The target is a DUF952 domain-containing protein from Dikarya, or possibly one domain of it: MAEPDPLKPTYVYKLTPSTTPPPSPLPSILPVSPLDRSSGFIHLSTSLQVLNTLKFFFPSDPKVFVLRIPYSGDVEKNIRWEDPKAEVCGPRGGEGMFPHLYNGLKLGEDEVDSVRVLERDLDKEDGWEEALKNAEGWLVY

The starting binder is a 66-residue minibinder: QPLSLREQLFLLYQALMSDKARGRPPDAKELRRWYFGLSPEDQATVIRTLRKEGPYFREVARKYLQ

This is the structural model for those sequences.
């Protein structure tokens, strides 16, 4: 009988800027970012990686859209846990390892189960921390 | 098409966290070549971002980008 793996996430997440909001309802394939296109895979985050992604990628944005993606089925099968240059595969959920989805750059209604907006007060230095606290019940590992 | 500064900062963050997790220093030559190839305005943005985000990132800015 397999033991639960505390490092196996329930979800992985894609963060998108408010200047390119995801359509509602989601299409089968969302537009591909220049970074994902040049990488050849979709860059995703675990719930534990979201804060630093917000701080480094969205430091001036008042809001960000977050796409929640179940870590199961074809998504799970096509994720490699890698360092950012995709030179080393590491353990699932390991520190410094990032989930990269190698499925031909497909992300949309078939992958995403929920979309949430995160909003922060640009006048607060810890605005993203506060926004994540407000989303903690949705932003499950 | 070329990556924006925000995309480059995202990759920088990930590279630094991976190096830290594996107990190795940043690749100083690669980091400095990238940084000093940026405009002065973008260089300032990078330094400001690193200094805000905690002691490890602040040390990277001090040690490699001064």
């Amino acid at each position: 009988m397999a033991e639960p793996d505390p490092l196996k996430p329930t979800y992985v997440y894609k963060l998108t800027p408010s200047t390119t909001p995801p359509p509602s309802p989601l299409p089968s394939i969302l537009p591909v970012s220049p970074l994902d296109r040049s990488s050849g895979f979709i860059h995703l985050s675990t719930s534990l990686q979201v804060l630093n992604t917000l701080k480094f990628f969205f430091p001036s944005d008042p809001k960000v859209f977050v796409l929640r993606i179940p870590y199961s089925g074809d998504v799970e099968k096509n994720i490699r846990w890698e360092d950012p240059k995709a030179e080393v595969c590491g353990p699932r959920g390991g520190e410094g390892m990032f989930p990269h989805l190698y499925n031909g750059l497909k992300l949309g209604e078939d992958e995403v189960d929920s979309v949430r907006v995160l909003e922060r007060d640009l006048d607060k230095e810890d605005g993203w921390e506060e926004a994540l606290k407000n989303a903690e019940g949705w932003l499950v590992y | 098409q070329p990556l924006s500064l925000r995309e480059q900062l995202f990759l920088l963050y990930q590279a630094l966290m991976s190096d830290k997790a594996r107990g190795r220093p940043p690749d100083a030559k690669e980091l400095r070549r990238w940084y000093f190839g940026l405009s002065p305005e973008d260089q300032a943005t990078v330094i400001r971002t690193l200094r805000k985000e905690g002691p490890y990132f602040r040390e990277v800015a001090r040690k490699y980008l001064q």

The site on the target includes helical stretches bearing Pro34, Leu35, Asn52, Thr53, Lys55, Phe56 and Phe57, a strand bearing Phe98, and loops bearing Phe58, Pro59, Asp61, Pro84, Val88 and Glu95. All structures here are predicted, and every verdict on binding is computed from their interfaces rather than measured.

Each substitution is made in the binder, and each mutant is compared with the template, the best design up to that point. The first template is the starting binder, which cannot be placed on the target with confidence.

## Mutant 1

With leucine in place of Phe10, is the binder predicted to hold onto the target any differently? Not really; it fares about the same. Leu10, in the first helix, is modelled against the target's Thr53 and Phe57, a reasonable setting for a hydrophobic side chain. That brings no clear gain, so the template stays.

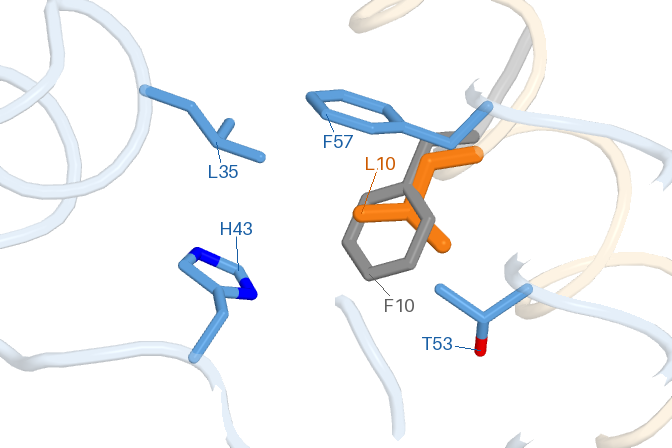
Leucine (orange, new) in place of Phe10 (gray, old), with target residues Leu35, His43, Thr53 and Phe57 in blue. Throughout, dashed lines are the polar contacts of just the one model drawn; the text follows the consensus of the predictions, so the two can differ.

## Mutant 2

Is predicted binding better with asparagine in place of Gln14 and phenylalanine in place of Leu50? No, it is worse. The pair shortens a polar side chain in the first helix and enlarges a hydrophobic one in the third. Neither template nor mutant has a dependable placement, so contacts cannot tell us which matters. Both substitutions are dropped.

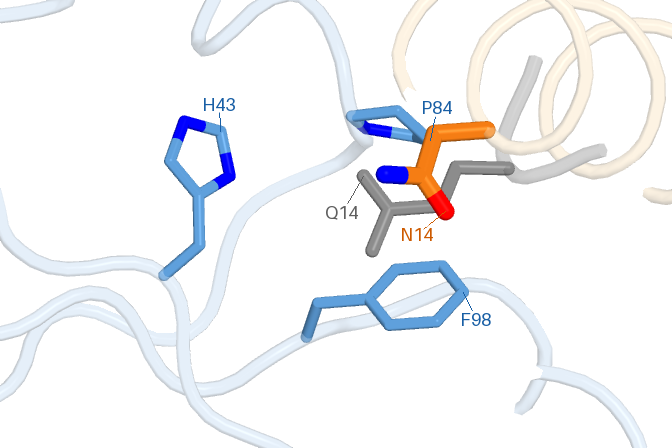
Asparagine in place of Gln14, with target residues His43, Pro84 and Phe98.

## Mutant 3

Is histidine in place of Gln14 a neutral change for predicted binding? No, it is detrimental. A ring replaces a flexible amide side chain, and the binder's position remains uncertain, leaving no contacts to explain the loss. Gln14 stays.

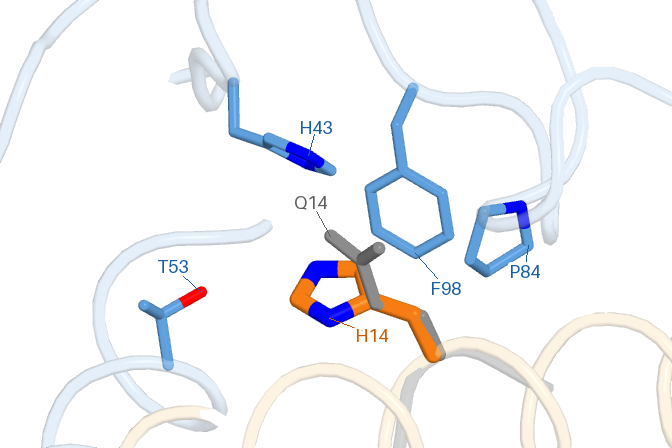
Histidine in place of Gln14, with target residues His43, Thr53, Pro84 and Phe98.

## Mutant 4

If we put arginine in place of Lys20, does the modelled hold on the target change? Not really. The substitution preserves the positive charge at this first-helix position, and Arg20 finds no lasting partner on the target. The template is unchanged.

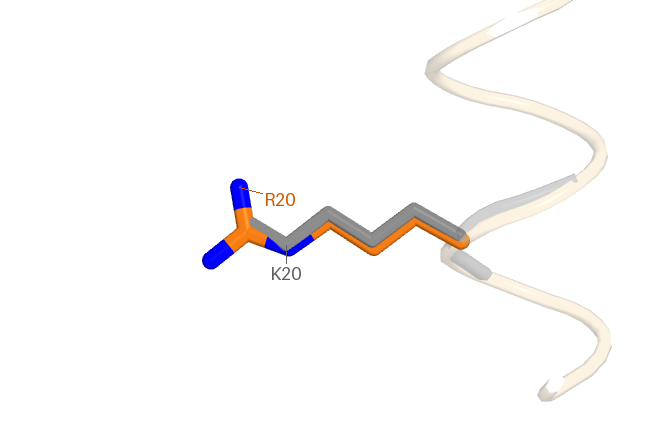
Arginine in place of Lys20, with no target residue near enough to draw.

## Mutant 5

Is binding expected to improve with leucine in place of Phe10 and valine in place of Thr49? Yes, it is better. Where the template has no reliable placement, this mutant sets Leu10 against the target's Thr53 and Phe57, and Val49, in the third helix, against the target's Phe56 and Pro59.

Leu10 alone makes little difference, which points to Val49, at least in combination with it. Valine resembles threonine with a methyl group replacing the hydroxyl, and probably suits those nonpolar rings better. This mutant becomes the template.

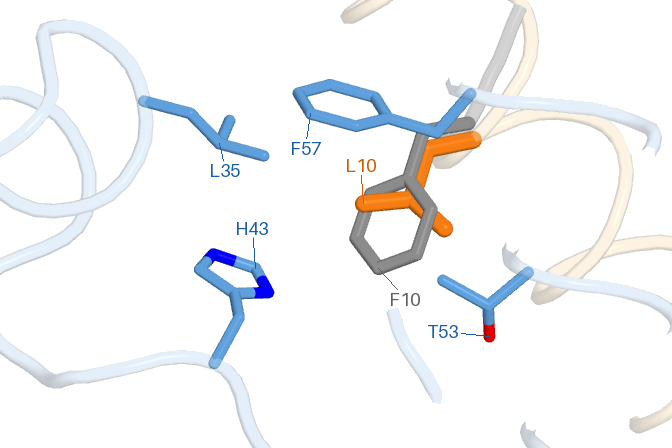
Leucine in place of Phe10, with target residues Leu35, His43, Thr53 and Phe57.

## Mutant 6

Is isoleucine in place of Arg6 neutral in the prediction? No, it is highly detrimental. From the first helix, Arg6 forms a salt bridge with the target's Asp61, hydrogen-bonds to the backbone of its Phe57, and lies against its Phe57 and Phe58. Isoleucine has neither the charge nor the polar side-chain groups for those bonds, which may be why the binder loses its defined position. Arg6 stays.

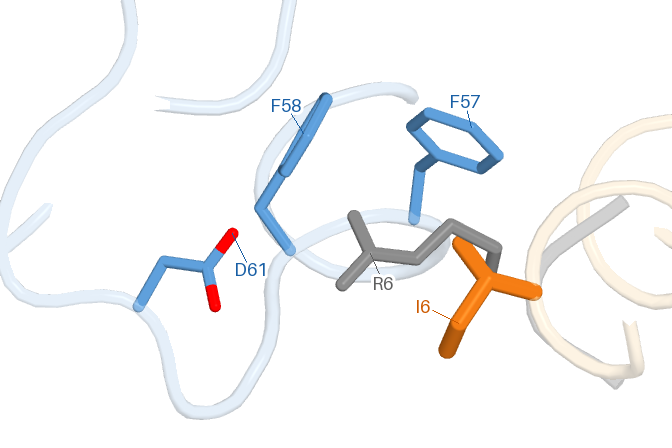
Isoleucine in place of Arg6, with target residues Phe57, Phe58 and Asp61.

## Mutant 7

With phenylalanine in place of Gln14, does the predicted grip differ? Yes, it weakens. In the template, Gln14 rests against the target's Pro84 and Phe98. An aromatic ring might seem a good match for them, but the mutant cannot be placed reliably, and the substitution is discarded.

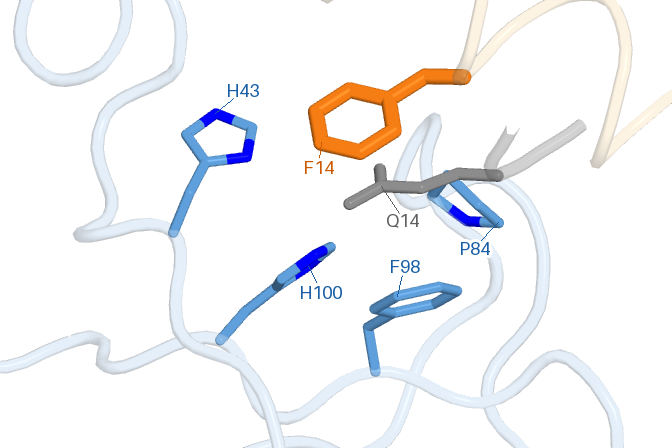
Phenylalanine in place of Gln14, with target residues His43, Pro84, Phe98 and His100.

## Mutant 8

Is computed binding better with leucine in place of Gln14? No, it is worse, and the binder's placement beside the target's Pro84 and Phe98 again becomes uncertain. Histidine, phenylalanine and leucine have each lost to glutamine, so size alone is an unlikely explanation. The position may need glutamine's combination of reach, flexibility and a polar tip. The template stands.

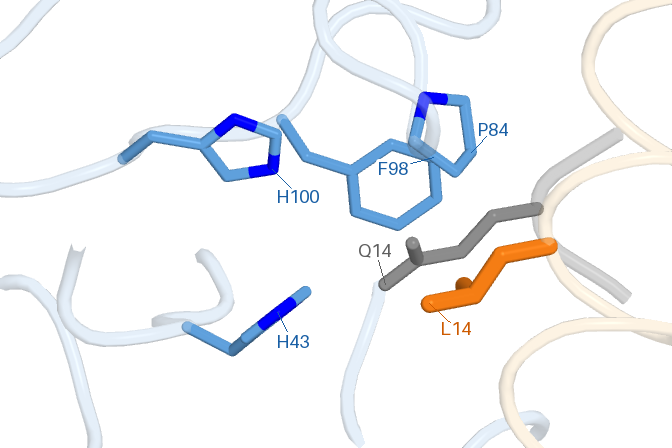
Leucine in place of Gln14, with target residues His43, Pro84, Phe98 and His100.

## Mutant 9

Are tyrosine in place of Glu7 and glutamate in place of Leu50 together neutral for predicted binding? No, they are very damaging. In the template, Glu7 of the first helix touches the target's Pro34, Leu35 and Phe57 and hydrogen-bonds to the Leu35 backbone, while Leu50 leans on the target's Phe56.

The mutant has no trustworthy placement. Tyrosine could disrupt the hydrogen bond, and glutamate would put a charge against a hydrophobic ring. Either could be responsible, and neither is kept.

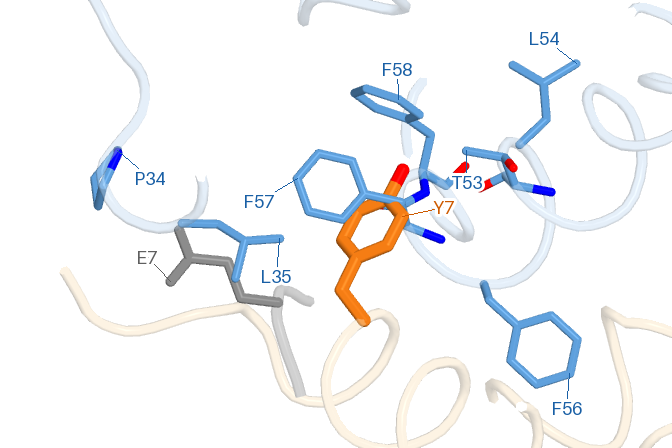
Tyrosine in place of Glu7, with the mutant laid onto the earlier design's pose beside target residues Pro34, Leu35, Thr53, Phe56 and Phe57.

## Mutant 10

If the current template takes arginine in place of Lys20, is it predicted to hold on any differently? Yes, it holds on better. Neither side chain keeps in touch with the target, so the contacts do not explain the gain. The same substitution is about neutral in the starting binder, suggesting that its effect depends on the surrounding sequence. Arg20 joins the template.

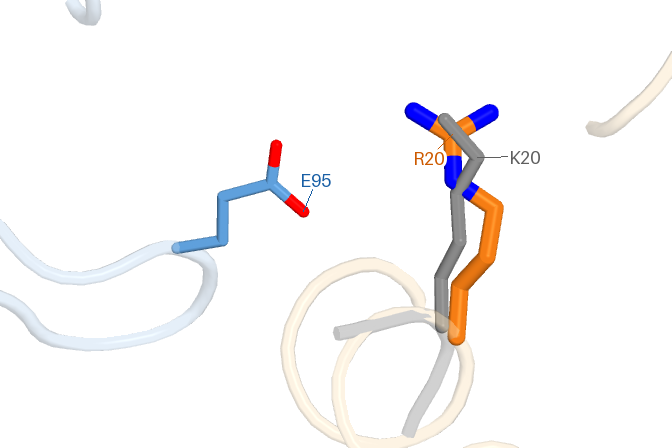
Arginine in place of Lys20, with target residue Glu95.

## Mutant 11

Is modelled binding better with phenylalanine in place of Leu11 and serine in place of Ala15? Better, yes. Both lie in the first helix. Leu11 meets only the target's Leu35, whereas Phe11 also reaches its Pro84, and aromatic rings often sit well against proline. Ser15 just grazes the target's Pro84, as alanine does. This comparison cannot divide the credit, and both substitutions are carried forward.

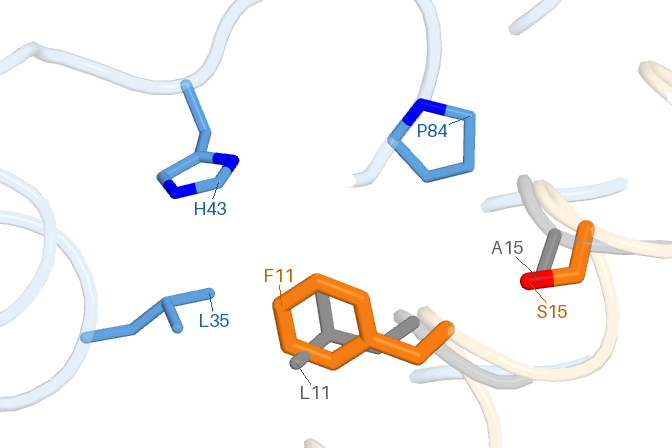
Phenylalanine in place of Leu11 and serine in place of Ala15, with target residues Leu35, His43 and Pro84.

## Mutant 12

Is alanine in place of Lys52 a neutral change in the prediction? No, it is beneficial. Lys52, in the third helix, only brushes the target's Glu125, and Ala52 lightly touches the target's Lys55 instead. Elsewhere, the binder's Arg6 picks up contact with the target's Phe58. Removing a long, positive side chain near a target lysine may let the helix settle more comfortably. This mutant is the new template.

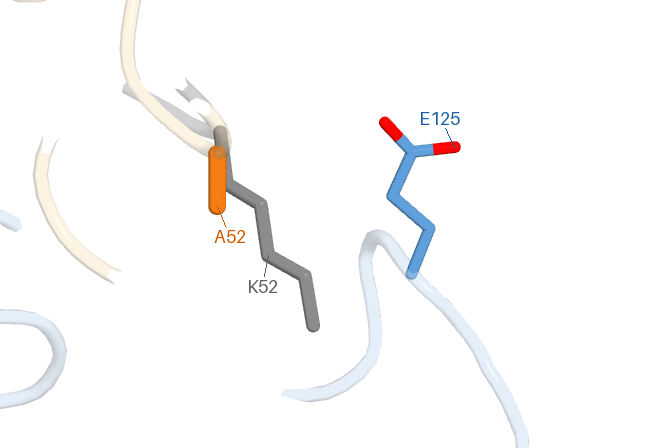
Alanine in place of Lys52, with target residue Glu125.

## Mutant 13

With valine in place of Ala61, is the binder expected to hold on any differently? Yes, it holds less well. This fourth-helix position has no persistent contact with the target in either form, so the interface offers no explanation. Valine is bulkier and less suited to helices than alanine, and may disturb the binder's own fold. Ala61 stays.

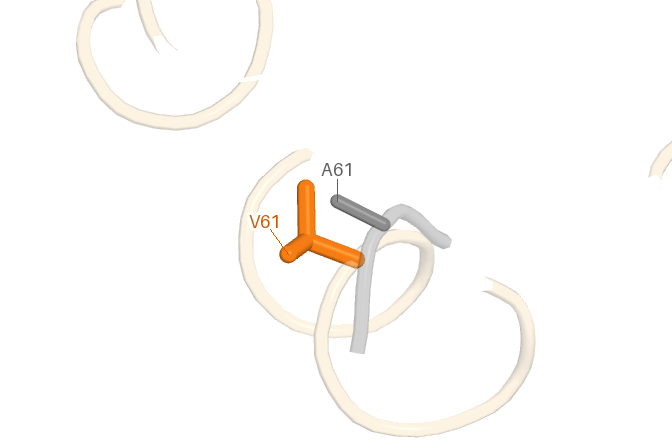
Valine in place of Ala61, with no target residue close enough to show.

## Mutant 14

Is predicted binding better with histidine in place of Tyr13 and asparagine in place of Ser15? No, it is far worse. Tyr13, in the first helix, nestles against the target's Asn52, Phe56 and Phe98, while Ser15 only skims its Pro84. The mutant loses its defined position. Histidine's smaller, more polar ring may fill the tyrosine's space poorly, but asparagine is also unfavorable in helices and could contribute. Both are dropped.

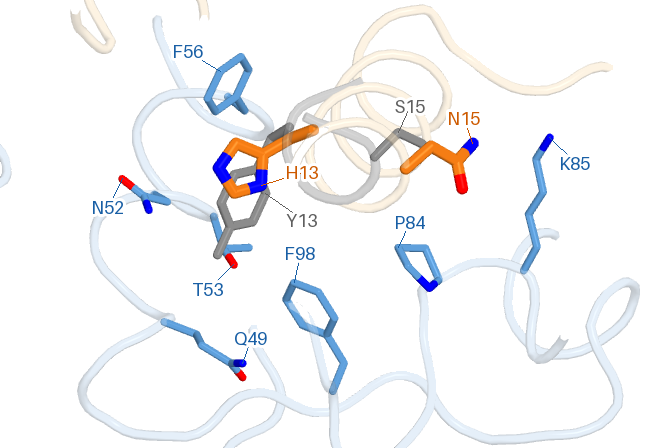
Histidine in place of Tyr13 and asparagine in place of Ser15, with target residues including Asn52, Phe56, Pro84 and Phe98.

## Mutant 15

Is aspartate in place of Ala52 neutral as far as computed binding goes? Yes, essentially neutral. Alanine's light touch on the target's Lys55 gives way to a backbone hydrogen bond, with no salt bridge despite the opposite charges. The position seems to accept either short side chain, and the template keeps Ala52.

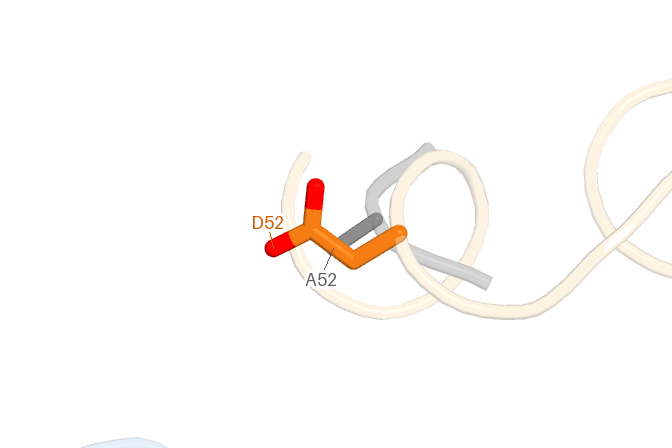
Aspartate in place of Ala52, with no target residue within drawing range.

## Mutant 16

If we put leucine back in place of Phe11, does the predicted hold change? Yes, it loosens. Leu11 still meets the target's Leu35 but does not reach its Pro84. New contacts from the binder's Leu3 to the target's Leu35, and from its Leu10 to the target's Thr53, do not compensate. Because Ser15 remains, this mutant isolates the benefit of Phe11, which probably comes from spanning Leu35 and Pro84. Phe11 stays.

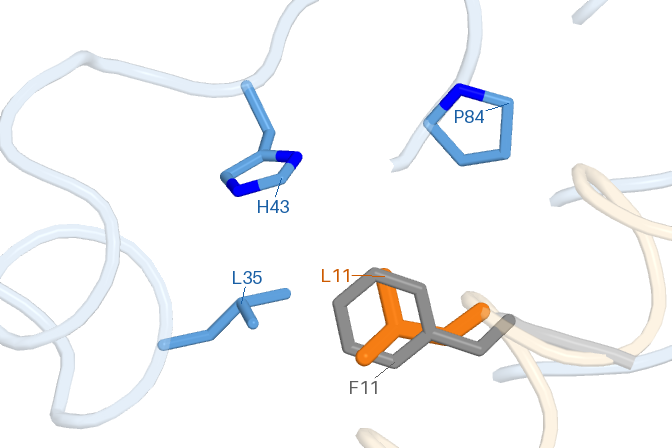
Leucine in place of Phe11, with target residues Leu35, His43 and Pro84.

## Mutant 17

Is binding predicted to be better with histidine in place of Tyr13 and arginine in place of Leu50? No, it is much worse, and the binder's position becomes uncertain. Both original residues lie against the target's Phe56, and Tyr13 also meets its Asn52 and Phe98. Making both more polar plausibly spoils this hydrophobic cluster. Neither substitution has been tested alone, so the blame cannot be divided. The template stands.

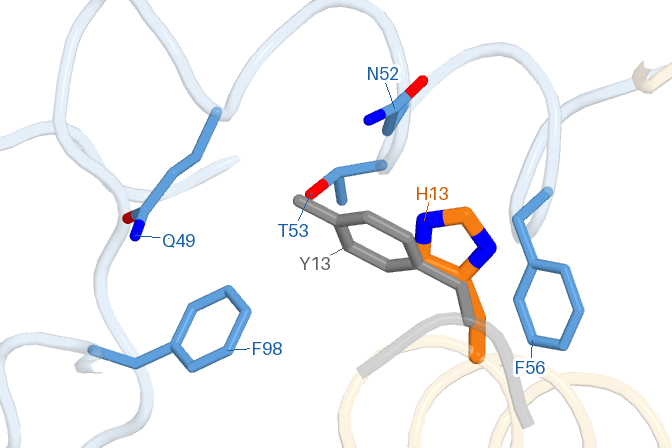
Histidine in place of Tyr13, with target residues Gln49, Asn52, Thr53, Phe56 and Phe98.

## Mutant 18

Is lysine in place of Val49 neutral for modelled binding? No, it is severely detrimental. Val49 fits against the target's Phe56 and Pro59, whereas the mutant has no dependable placement. A long, charged side chain probably suits this nonpolar spot poorly, especially near the target's Lys55. Together with valine's apparent advantage over threonine, this suggests a preference for a compact hydrophobic residue. Val49 stays.

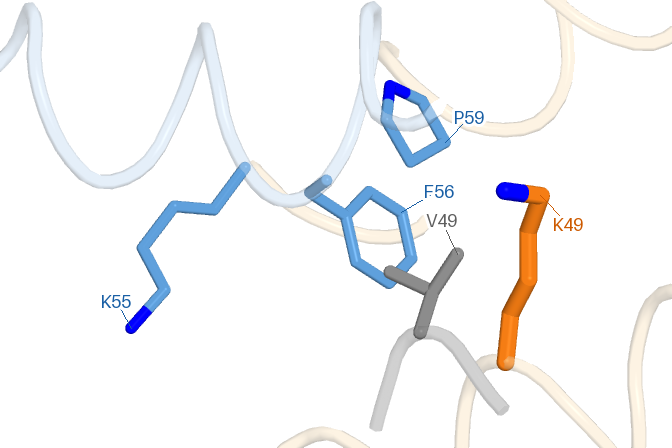
Lysine in place of Val49, with target residues Lys55, Phe56 and Pro59.

## Mutant 19

With glycine in place of Glu53, is the binder predicted to hold on any differently? Yes, it holds on far better. Glu53, in the third helix, lies against the target's Lys55 and Phe56 and forms a salt bridge with that lysine. Gly53 only brushes the target's Asn52 and Lys55.

These thinner contacts do not explain the gain. Removing the side chain may relieve crowding or free the backbone to adjust, and an exposed salt bridge is often worth little. Gly53 is carried forward.

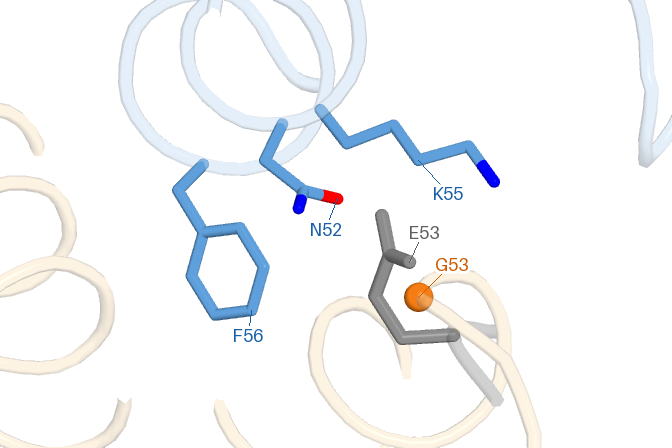
Glycine in place of Glu53, with target residues Asn52, Lys55 and Phe56.

## What the target wants

The best design overall is mutant 19: QPLSLREQLLFLYQSLMSDRARGRPPDAKELRRWYFGLSPEDQATVIRVLRAGGPYFREVARKYLQ

It differs from the start by Leu10, Phe11, Ser15, Arg20, Val49, Ala52 and Gly53. Its interface is modelled with confidence, and its predicted binding is far better than the starting binder's.

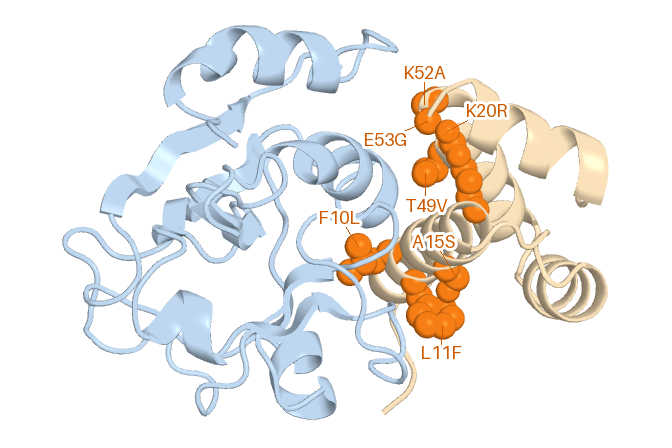
The whole final complex, with the target pale blue, the binder pale orange and the side chains that differ from the start as orange spheres.

The predictions favor a hydrophobic cluster around the target's Phe56, supplied by the binder's Leu9, Tyr13, Val49, Leu50 and Phe57. Position 49 does best with a compact nonpolar side chain. Tyr13 and Leu50 look worth keeping, although their replacements are only tested in pairs.

Along the first helix, the predictions favor arginine at position 6, bonding with the target's Asp61 and Phe57 backbone, and retain Glu7 and Leu10 against the target's Phe57. They prefer an aromatic ring at 11, reaching the target's Pro84, and glutamine at 14, against its Pro84 and Phe98. Further along, the binder's Ser18, Ala21 and Arg22 meet the target's Pro84, Glu95 and Val88 respectively, though these positions are untested.

Near the target's Lys55, small residues are favored: a short side chain at 52, where the final design makes a backbone hydrogen bond to that lysine, and glycine at 53. Away from the interface, Arg20 and Ala61 are preferred for reasons the contacts do not reveal. The predictions argue against charged side chains at 49 and possibly 50, trading Arg6 or Gln14 for hydrophobic residues, and keeping a side chain merely because it forms a salt bridge.